# Side-chain recognition between a nanobody and a DUF3791 protein

The target was a DUF3791 domain-containing protein from the FCB group.

Target sequence: MNEQQQNRVTYIIYCINAFAERYKLSAKQAFAYLQRFKGLVFLDECYEAEHQLSLSDAVDDLSVICKRNGGGLG

Starting nanobody, numbered sequentially along the chain: QWQLVESGGGLVQAGGSLRLSCTASGFRGDIFGVGWYRQTAGNEREWVAFISVTGKIAYADSVKGRFTISRDNAKNTVYLQMNSLKPEDTAVYYCATLIDDDDTPTGMGPYWGQGTPVTVSS

This is the structural model for those sequences.
């Protein structure tokens, strides 16, 4: 795995953990939720932009995206 | 039924300005974030600017300070104001959006327009 892929994976992990903290979830619960409601797809597709924002801003975006894709949080 | 249409491209001298528009038509205001990308022949598309669903804005380092993204929700349009243009900004510019239908929440994927060519001459 090259450095670009490592940075992308690391960023996604940081977002999962930040989402878990915001909503009082375990990391496993946050991962499953973000995977089910298209949060992980969003992070992967918009990585170049989202990783320049704060984690709090990224979680704001994830909250809206997941809720519009059927999620109950946020 | 719905589509993204880029416009505003053209030929401009170095140091000049252009404003690109990305209009989504056929929707009832269901906008997730919009990104601008650009592509030169033989290369992958390069991300340029982004405005998120909650209004957060980011720019690629190569355009920071020269380009400004903005959104007009009444016109369902996102703009990219490009100032201090350089020959290396020459590319076909594309907008892409993440769109969701309230009645059919589906997976997200970037939906691309046809592109608008920009040429910056020295």
């Amino acid at each position: 795995m090259n450095e670009q892929q490592q940075n992308r994976v690391t960023y996604i992990i940081y977002c999962i953990n930040a989402f878990a903290e915001r909503y009082k979830l375990s990391a496993k619960q946050a991962f499953a939720y973000l995977q089910r409601f298209k949060g992980l797809v969003f992070l992967d597709e918009c990585y170049e932009a989202e990783h320049q924002l704060s984690l709090s801003d990224a979680v704001d975006d994830l909250s809206v995206i997941c809720k519009r894709n059927g999620g109950g949080l946020g | 039924q719905w589509q993204l249409v880029e416009s505003g491209g053209g030929l401009v001298q170095a140091g000049g300005s252009l404003r690109l528009s990305c209009t989504a038509s056929g929707f009832r205001g269901d906008i997730f974030g919009v990104g601008w990308y650009r592509q030169t022949a033989g290369n992958e598309r390069e991300w340029v600017a982004f405005i998120s669903v909650t209004g957060k804005i980011a720019y690629a380092d190569s355009v920071k300070g020269r380009f400004t993204i903005s959104r007009d929700n009444a016109k369902n349009t996102v703009y990219l104001q490009m100032n201090s243009l350089k020959p290396e900004d020459t590319a076909v510019y594309y907008c892409a959006t993440l769109i969701d239908d309230d009645d059919t929440p589906t997976g997200m994927g970037p939906y691309w327009g046809q592109g608008t060519p920009v040429t910056v001459s020295s």

All structures and binding outcomes described here were computed, and none was measured experimentally.

## 1. F50L

The CDR2 mutation F50L was predicted to be neutral, and the starting design remained the baseline. Phenylalanine had rested against target C46 and A49, whereas leucine met A49 and L53. The nanobody also shifted, gaining a backbone hydrogen bond from T54 to target D61 while losing, among other contacts, that of F32 with target I65. The gains and losses may have offset each other.

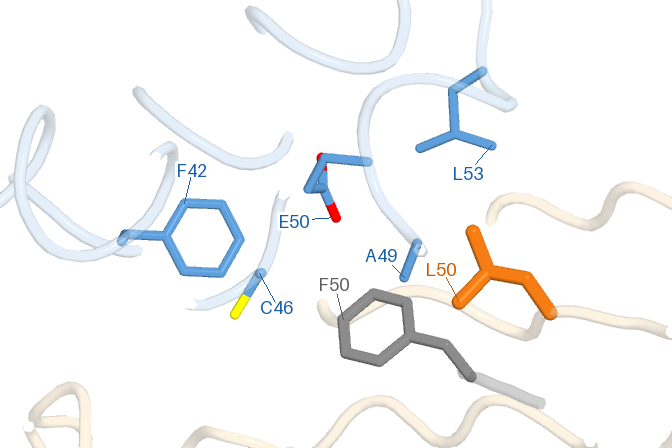
F50L near target F42, C46, A49, E50 and L53, with the old side chain gray, the new one orange and target residues blue. In every panel, a dashed line is a polar contact in that particular model; the discussion ignores those that don't recur across predictions.

## 2. A58I, M108N and P110N

Combining A58I in CDR2 with M108N and P110N in CDR3 was strongly disfavored by the calculation. Isoleucine extended alanine's contact with target A49 to Q52 and L53. However, neither asparagine held a steady contact, where M108 had leaned on target K38 and P110 had grazed E45. Either lost CDR3 packing or excess bulk at position 58 could have been responsible.

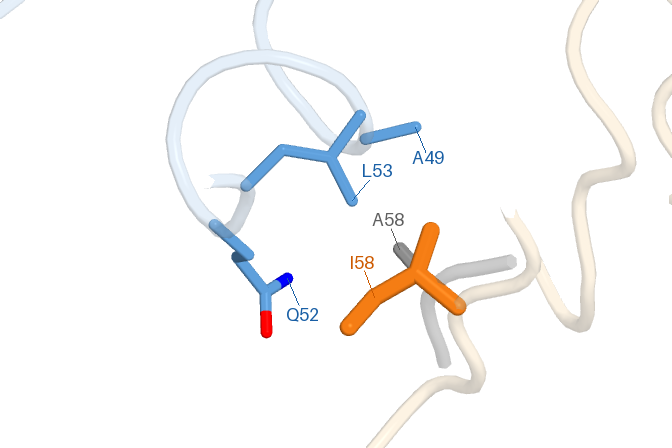
A58I beside target A49, Q52 and L53.

## 3. T54N and M108R

With T54N in CDR2 and M108R in CDR3, the nanobody was expected to be a much weaker binder. N54 kept the hydrogen bond to target D61 but left the nonpolar V64 and bonded to the backbone of D60, whose salt bridge with binder K56 disappeared. R108 had no stable partner, perhaps because target K38 repelled its positive charge, and binder F50 parted from target C46. The effects of the two mutations could not be separated.

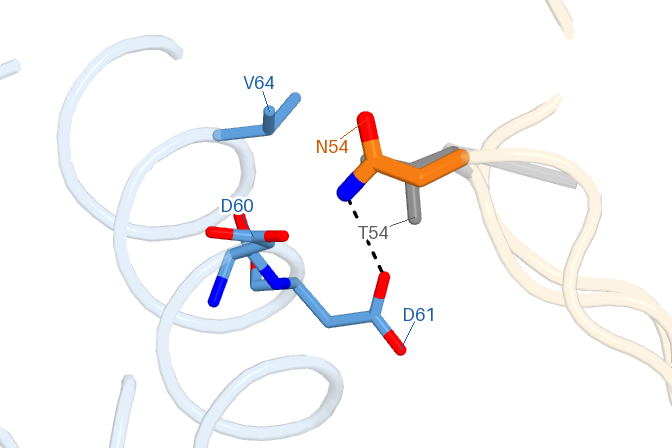
T54N with target D60, D61 and V64.

## 4. S52G

On its own, S52G in CDR2 was predicted to be highly deleterious. The serine had formed a hydrogen bond with target D61, and the glycine variant could not be placed reliably on the target. Removing a hydroxyl partner for the carboxylate was a plausible cause, although glycine may also have loosened the loop.

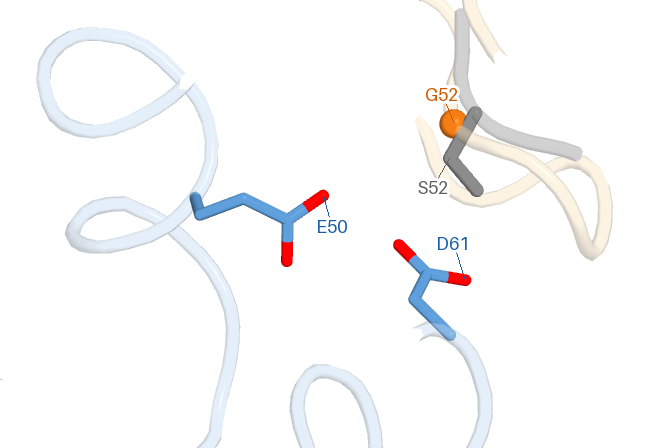
S52G near target E50 and D61.

## 5. F32Y, S52R and M108F

The calculation heavily disfavored F32Y, S52R and M108F, one mutation in each CDR. In the baseline, F32 lay against target I65 and R68, S52 bonded to target D61, and M108 touched target K38. No dependable binding geometry emerged for the variant. Arginine might have been too large for the serine's place despite its complementary charge, an inference in keeping with the sensitivity of that position to S52G.

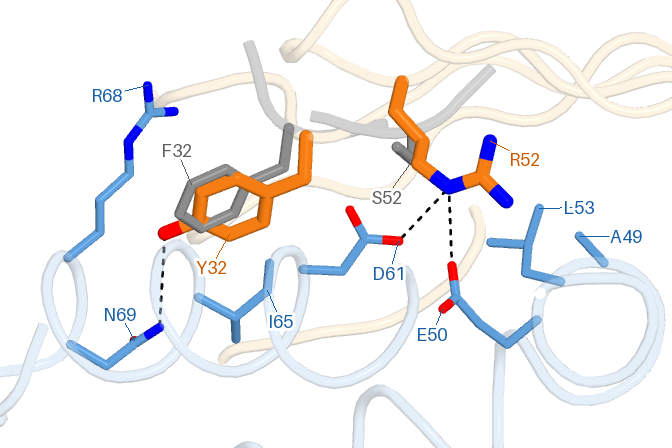
F32Y and S52R with target A49, E50, L53, D61, I65, R68 and N69.

## 6. F32Y, L98I and D100L

F32Y in CDR1, together with L98I and D100L in CDR3, was predicted to be beneficial, and this variant became the baseline. Tyrosine preserved the packing against target I65 and R68, reached F42 and formed a hydrogen bond with N69, which a phenylalanine side chain cannot supply. I98 retained target C46 but gave up F42. L100 settled against target K38, where aspartate had only brushed N69. The added hydroxyl offered one explanation, but any of the three mutations could have contributed.

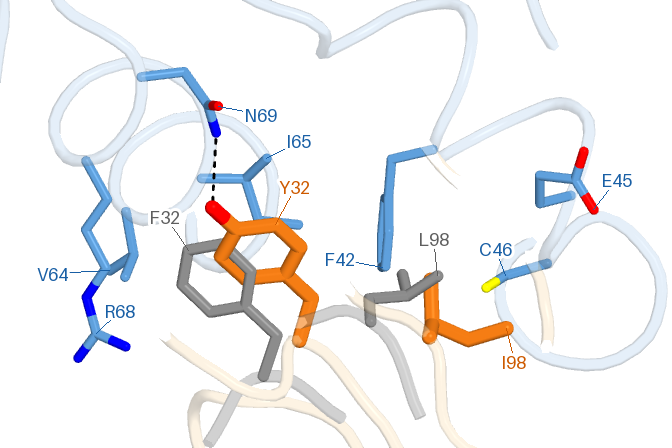
F32Y and L98I among target F42, E45, C46, V64, I65, R68 and N69.

## 7. T104S

The CDR3 variant T104S was expected to be a stronger binder and was carried forward as the baseline. Neither threonine nor serine engaged the target persistently, so the contacts did not explain the gain.

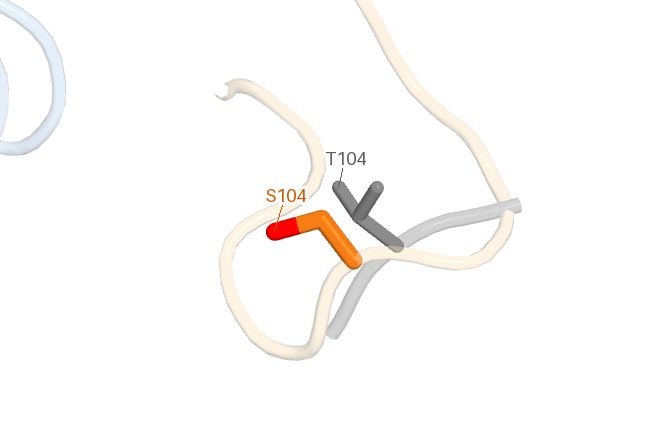
T104S, with no target residue close enough to be drawn.

## 8. Y59R and P110I

Pairing Y59R in CDR2 with P110I in CDR3 was predicted to be severely deleterious. The backbone hydrogen bond between binder Y59 and target Q52 dwindled to a marginal contact, as did the packing of position 110 against target E45. Binder F50 also lost target F42, and I98 lost target E45. Since proline restricts the backbone, its replacement may have unsettled CDR3, though the arginine could equally have contributed.

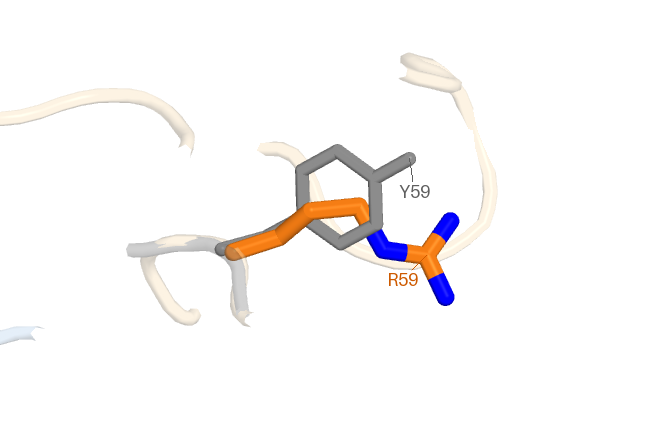
Y59R, with no target residue within drawing range.

## 9. I98L

Returning CDR3 position 98 to leucine, I98L, was strongly disfavored by the calculation. Leucine kept the contacts with target E45 and C46 and even added F42, but binder L100 came away from target K38. Because these side chains are isomers, the result pointed to shape: branching at the β-carbon may have helped isoleucine hold the loop in place. This single mutation showed that I98 mattered to the baseline's predicted binding.

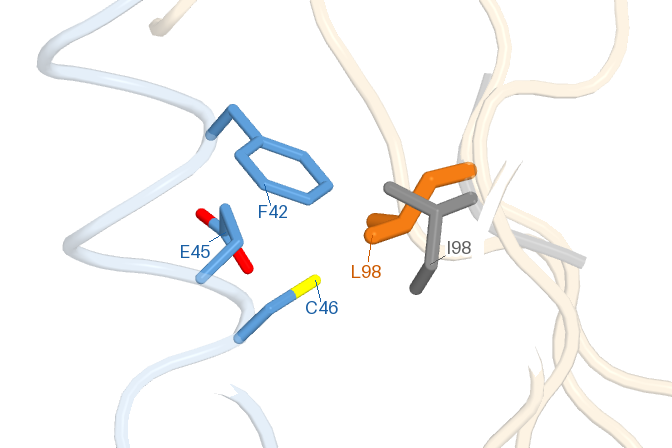
I98L beside target F42, E45 and C46.

## 10. Y32A, I98L and G107S

A much weaker binder was expected from Y32A in CDR1 combined with I98L and G107S in CDR3. Alanine only skimmed target I65 and R68, lacking the tyrosine's packing against F42 and its hydrogen bond to N69. L98 met target F42 in place of E45 while keeping C46. S107 gained a backbone hydrogen bond to target K38, but binder T106 lost target V41. Removing the ring was probably costly, although I98L had already been very unfavorable alone.

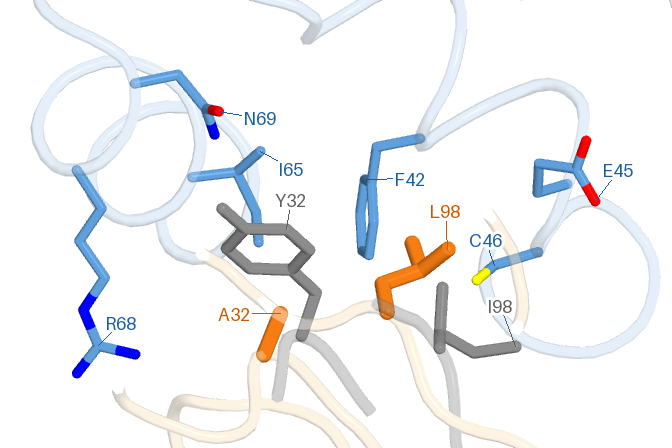
Y32A and I98L with target F42, E45, C46, I65, R68 and N69.

## 11. T54Y and I57V

The CDR2 mutations T54Y and I57V were together predicted to be highly deleterious. T54 had bonded to target D61 while resting on V64, whereas I57 had scarcely reached target L53. The modelled complex was too uncertain for new contacts to be assigned. Threonine's compact pairing of hydroxyl and methyl groups may have suited this partly charged, partly nonpolar site better than a long aromatic side chain, but a role for I57V was not excluded.

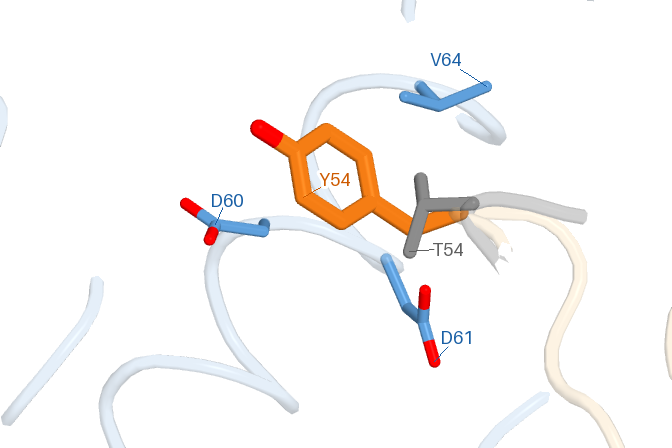
T54Y near target D60, D61 and V64.

## 12. V53I and L100N

The calculation favored V53I in CDR2 with L100N in CDR3, and both entered the baseline. Isoleucine covered target V64 and I65, as valine had. Asparagine maintained the packing against target K38 and added hydrogen bonds to K38 and N69, as befits an amide that can both accept and donate. Binder G107 gained a backbone hydrogen bond to target K38, M108 closed against the same lysine, and K56 gained packing against target D60. The polar network plausibly helped, as might the larger nonpolar surface of I53.

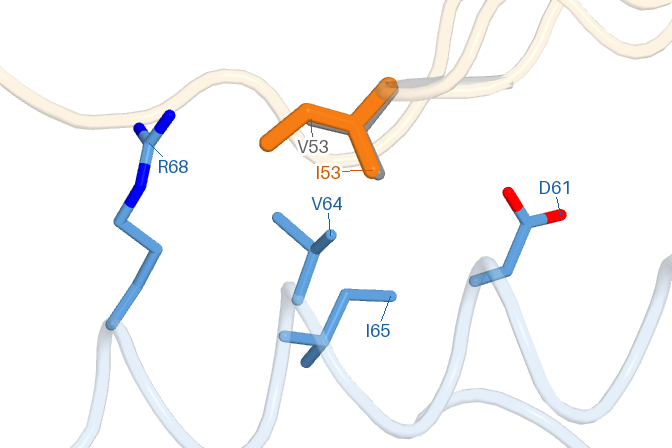
V53I with target D61, V64, I65 and R68.

## 13. D30E and Y32W

Enlarging two CDR1 side chains through D30E and Y32W gave what was expected to be a far weaker binder. Glutamate preserved the salt bridge to target R68 but not the accompanying packing. Tryptophan kept target I65, exchanged F42 for K38 and made no hydrogen bond to N69. Farther away, binder Y59 lost its backbone bond to target Q52, and T106 lost target V41. The extra bulk may therefore have disturbed the fit well beyond CDR1.

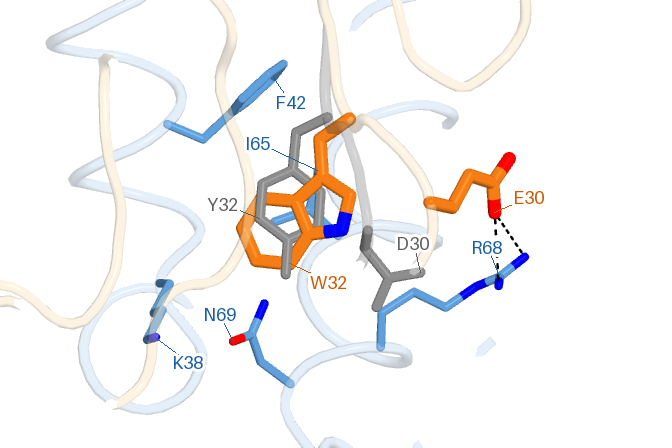
Y32W and D30E among target K38, F42, I65, R68 and N69.

## 14. I98F

In CDR3, I98F was predicted to be deleterious. The ring retained target C46 and extended to A49, while binder W47 lost target E48 and A49, and F50 traded target F42 for L53. New contacts from binder I53 to target D61 and R68 apparently did not compensate. Phenylalanine may have displaced its aromatic neighbors, and like leucine it lacked isoleucine's β-branch.

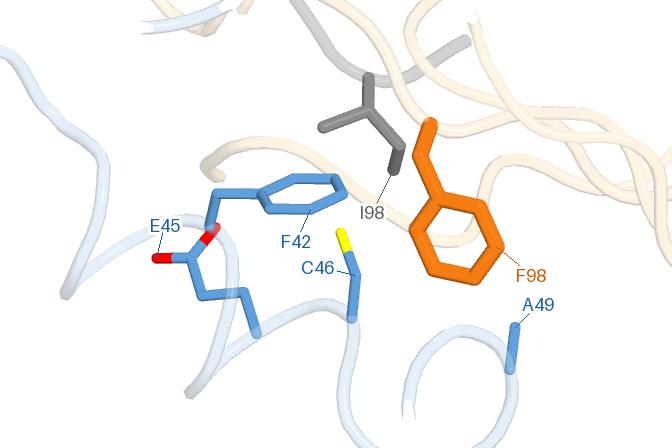
I98F beside target F42, E45, C46 and A49.

## 15. Y32W

Taken alone, Y32W in CDR1 was strongly disfavored by the calculation. The indole spread across target K38, F42, I65 and N69, but the hydrogen bond to N69 was gone. Some packing appeared elsewhere, yet binder F50, A58 and M108 lost target F42, Q52 and K38, respectively. Tryptophan thus incurred a large penalty without D30E, suggesting that a broader ring could not replace the fit and hydroxyl of tyrosine.

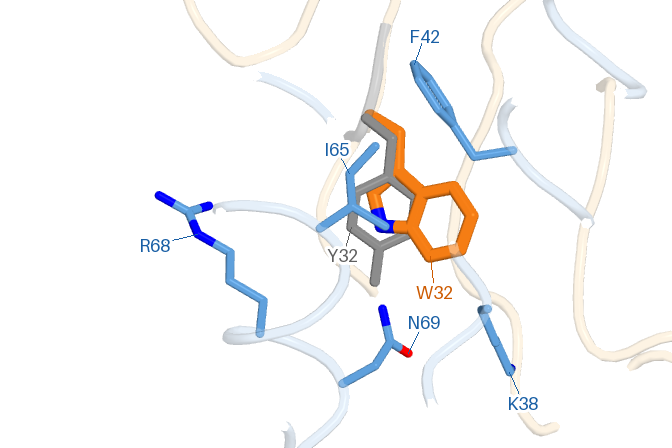
Y32W with target K38, F42, I65, R68 and N69.

## 16. T106M

The CDR3 mutation T106M was predicted to be neutral and was not retained. Methionine lay against target V41 just as threonine had. The longer side chain found no new partner, and the site seemed to tolerate either shape.

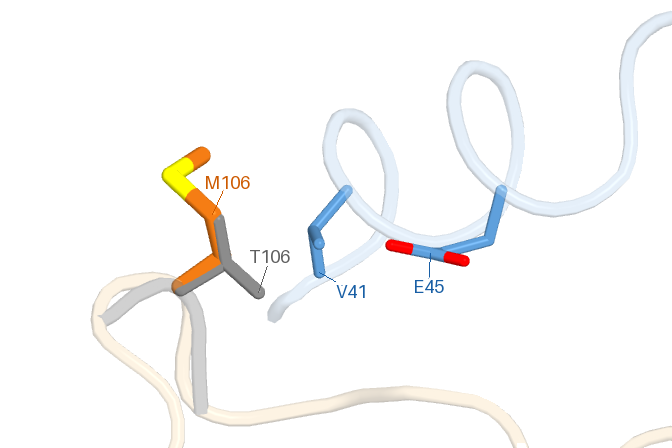
T106M near target V41 and E45.

## The resulting design and the target's preferences

The best design overall was variant 12, which carried F32Y, V53I, L98I, D100N and T104S relative to the start. It was expected to be a much stronger binder than the starting nanobody, and its interface was modelled with confidence.

Final sequence: QWQLVESGGGLVQAGGSLRLSCTASGFRGDIYGVGWYRQTAGNEREWVAFISITGKIAYADSVKGRFTISRDNAKNTVYLQMNSLKPEDTAVYYCATIINDDDSPTGMGPYWGQGTPVTVSS

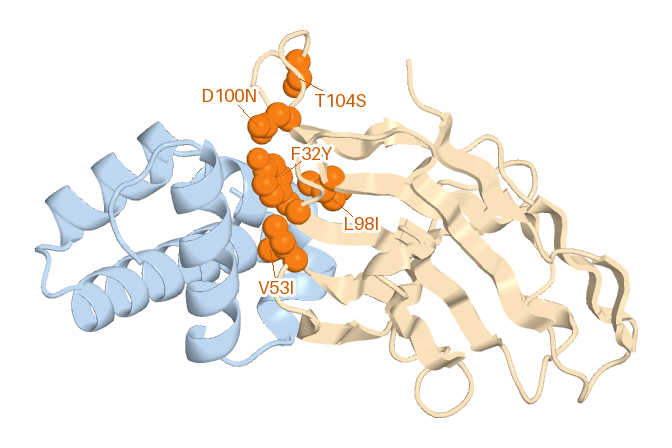
The whole final complex, with the target pale blue, the binder pale orange and the side chains that differ from the start as orange spheres.

The predictions favored closely fitted nonpolar side chains against this largely helical site. Framework W47 covered target E48, A49 and Q52, with binder A58 alongside, and F50 covered target F42, C46 and A49. Binder I53 met target V64 and I65, while M108 spanned target K38, V41 and F42. At binder position 98, beside target C46, isoleucine was preferred to both leucine and phenylalanine. Position 32 was best served by tyrosine, which combined packing against target F42 and I65 with a hydrogen bond to N69.

Around this packing, the favored design supplied small polar residues: S52 and T54 for target D61, and N100 for target K38 and N69. Binder D30 and K56 formed salt bridges with target R68 and D60, respectively, and Y59 and G107 made backbone hydrogen bonds to target Q52 and K38. Several of these positions were changed only in combination or not at all, so their requirements were less certain.

The clearest changes to avoid were glycine at binder position 52, tryptophan at 32, and leucine or phenylalanine at 98. Combined mutations also cautioned against larger residues at 54 and polar or positively charged ones at 108, whereas leucine at 50 and methionine at 106 were tolerated without benefit. Overall, the predictions favored side chains that preserved the hydrogen bonds to target D61, N69 and K38 and filled the nonpolar surface without displacing their neighbors.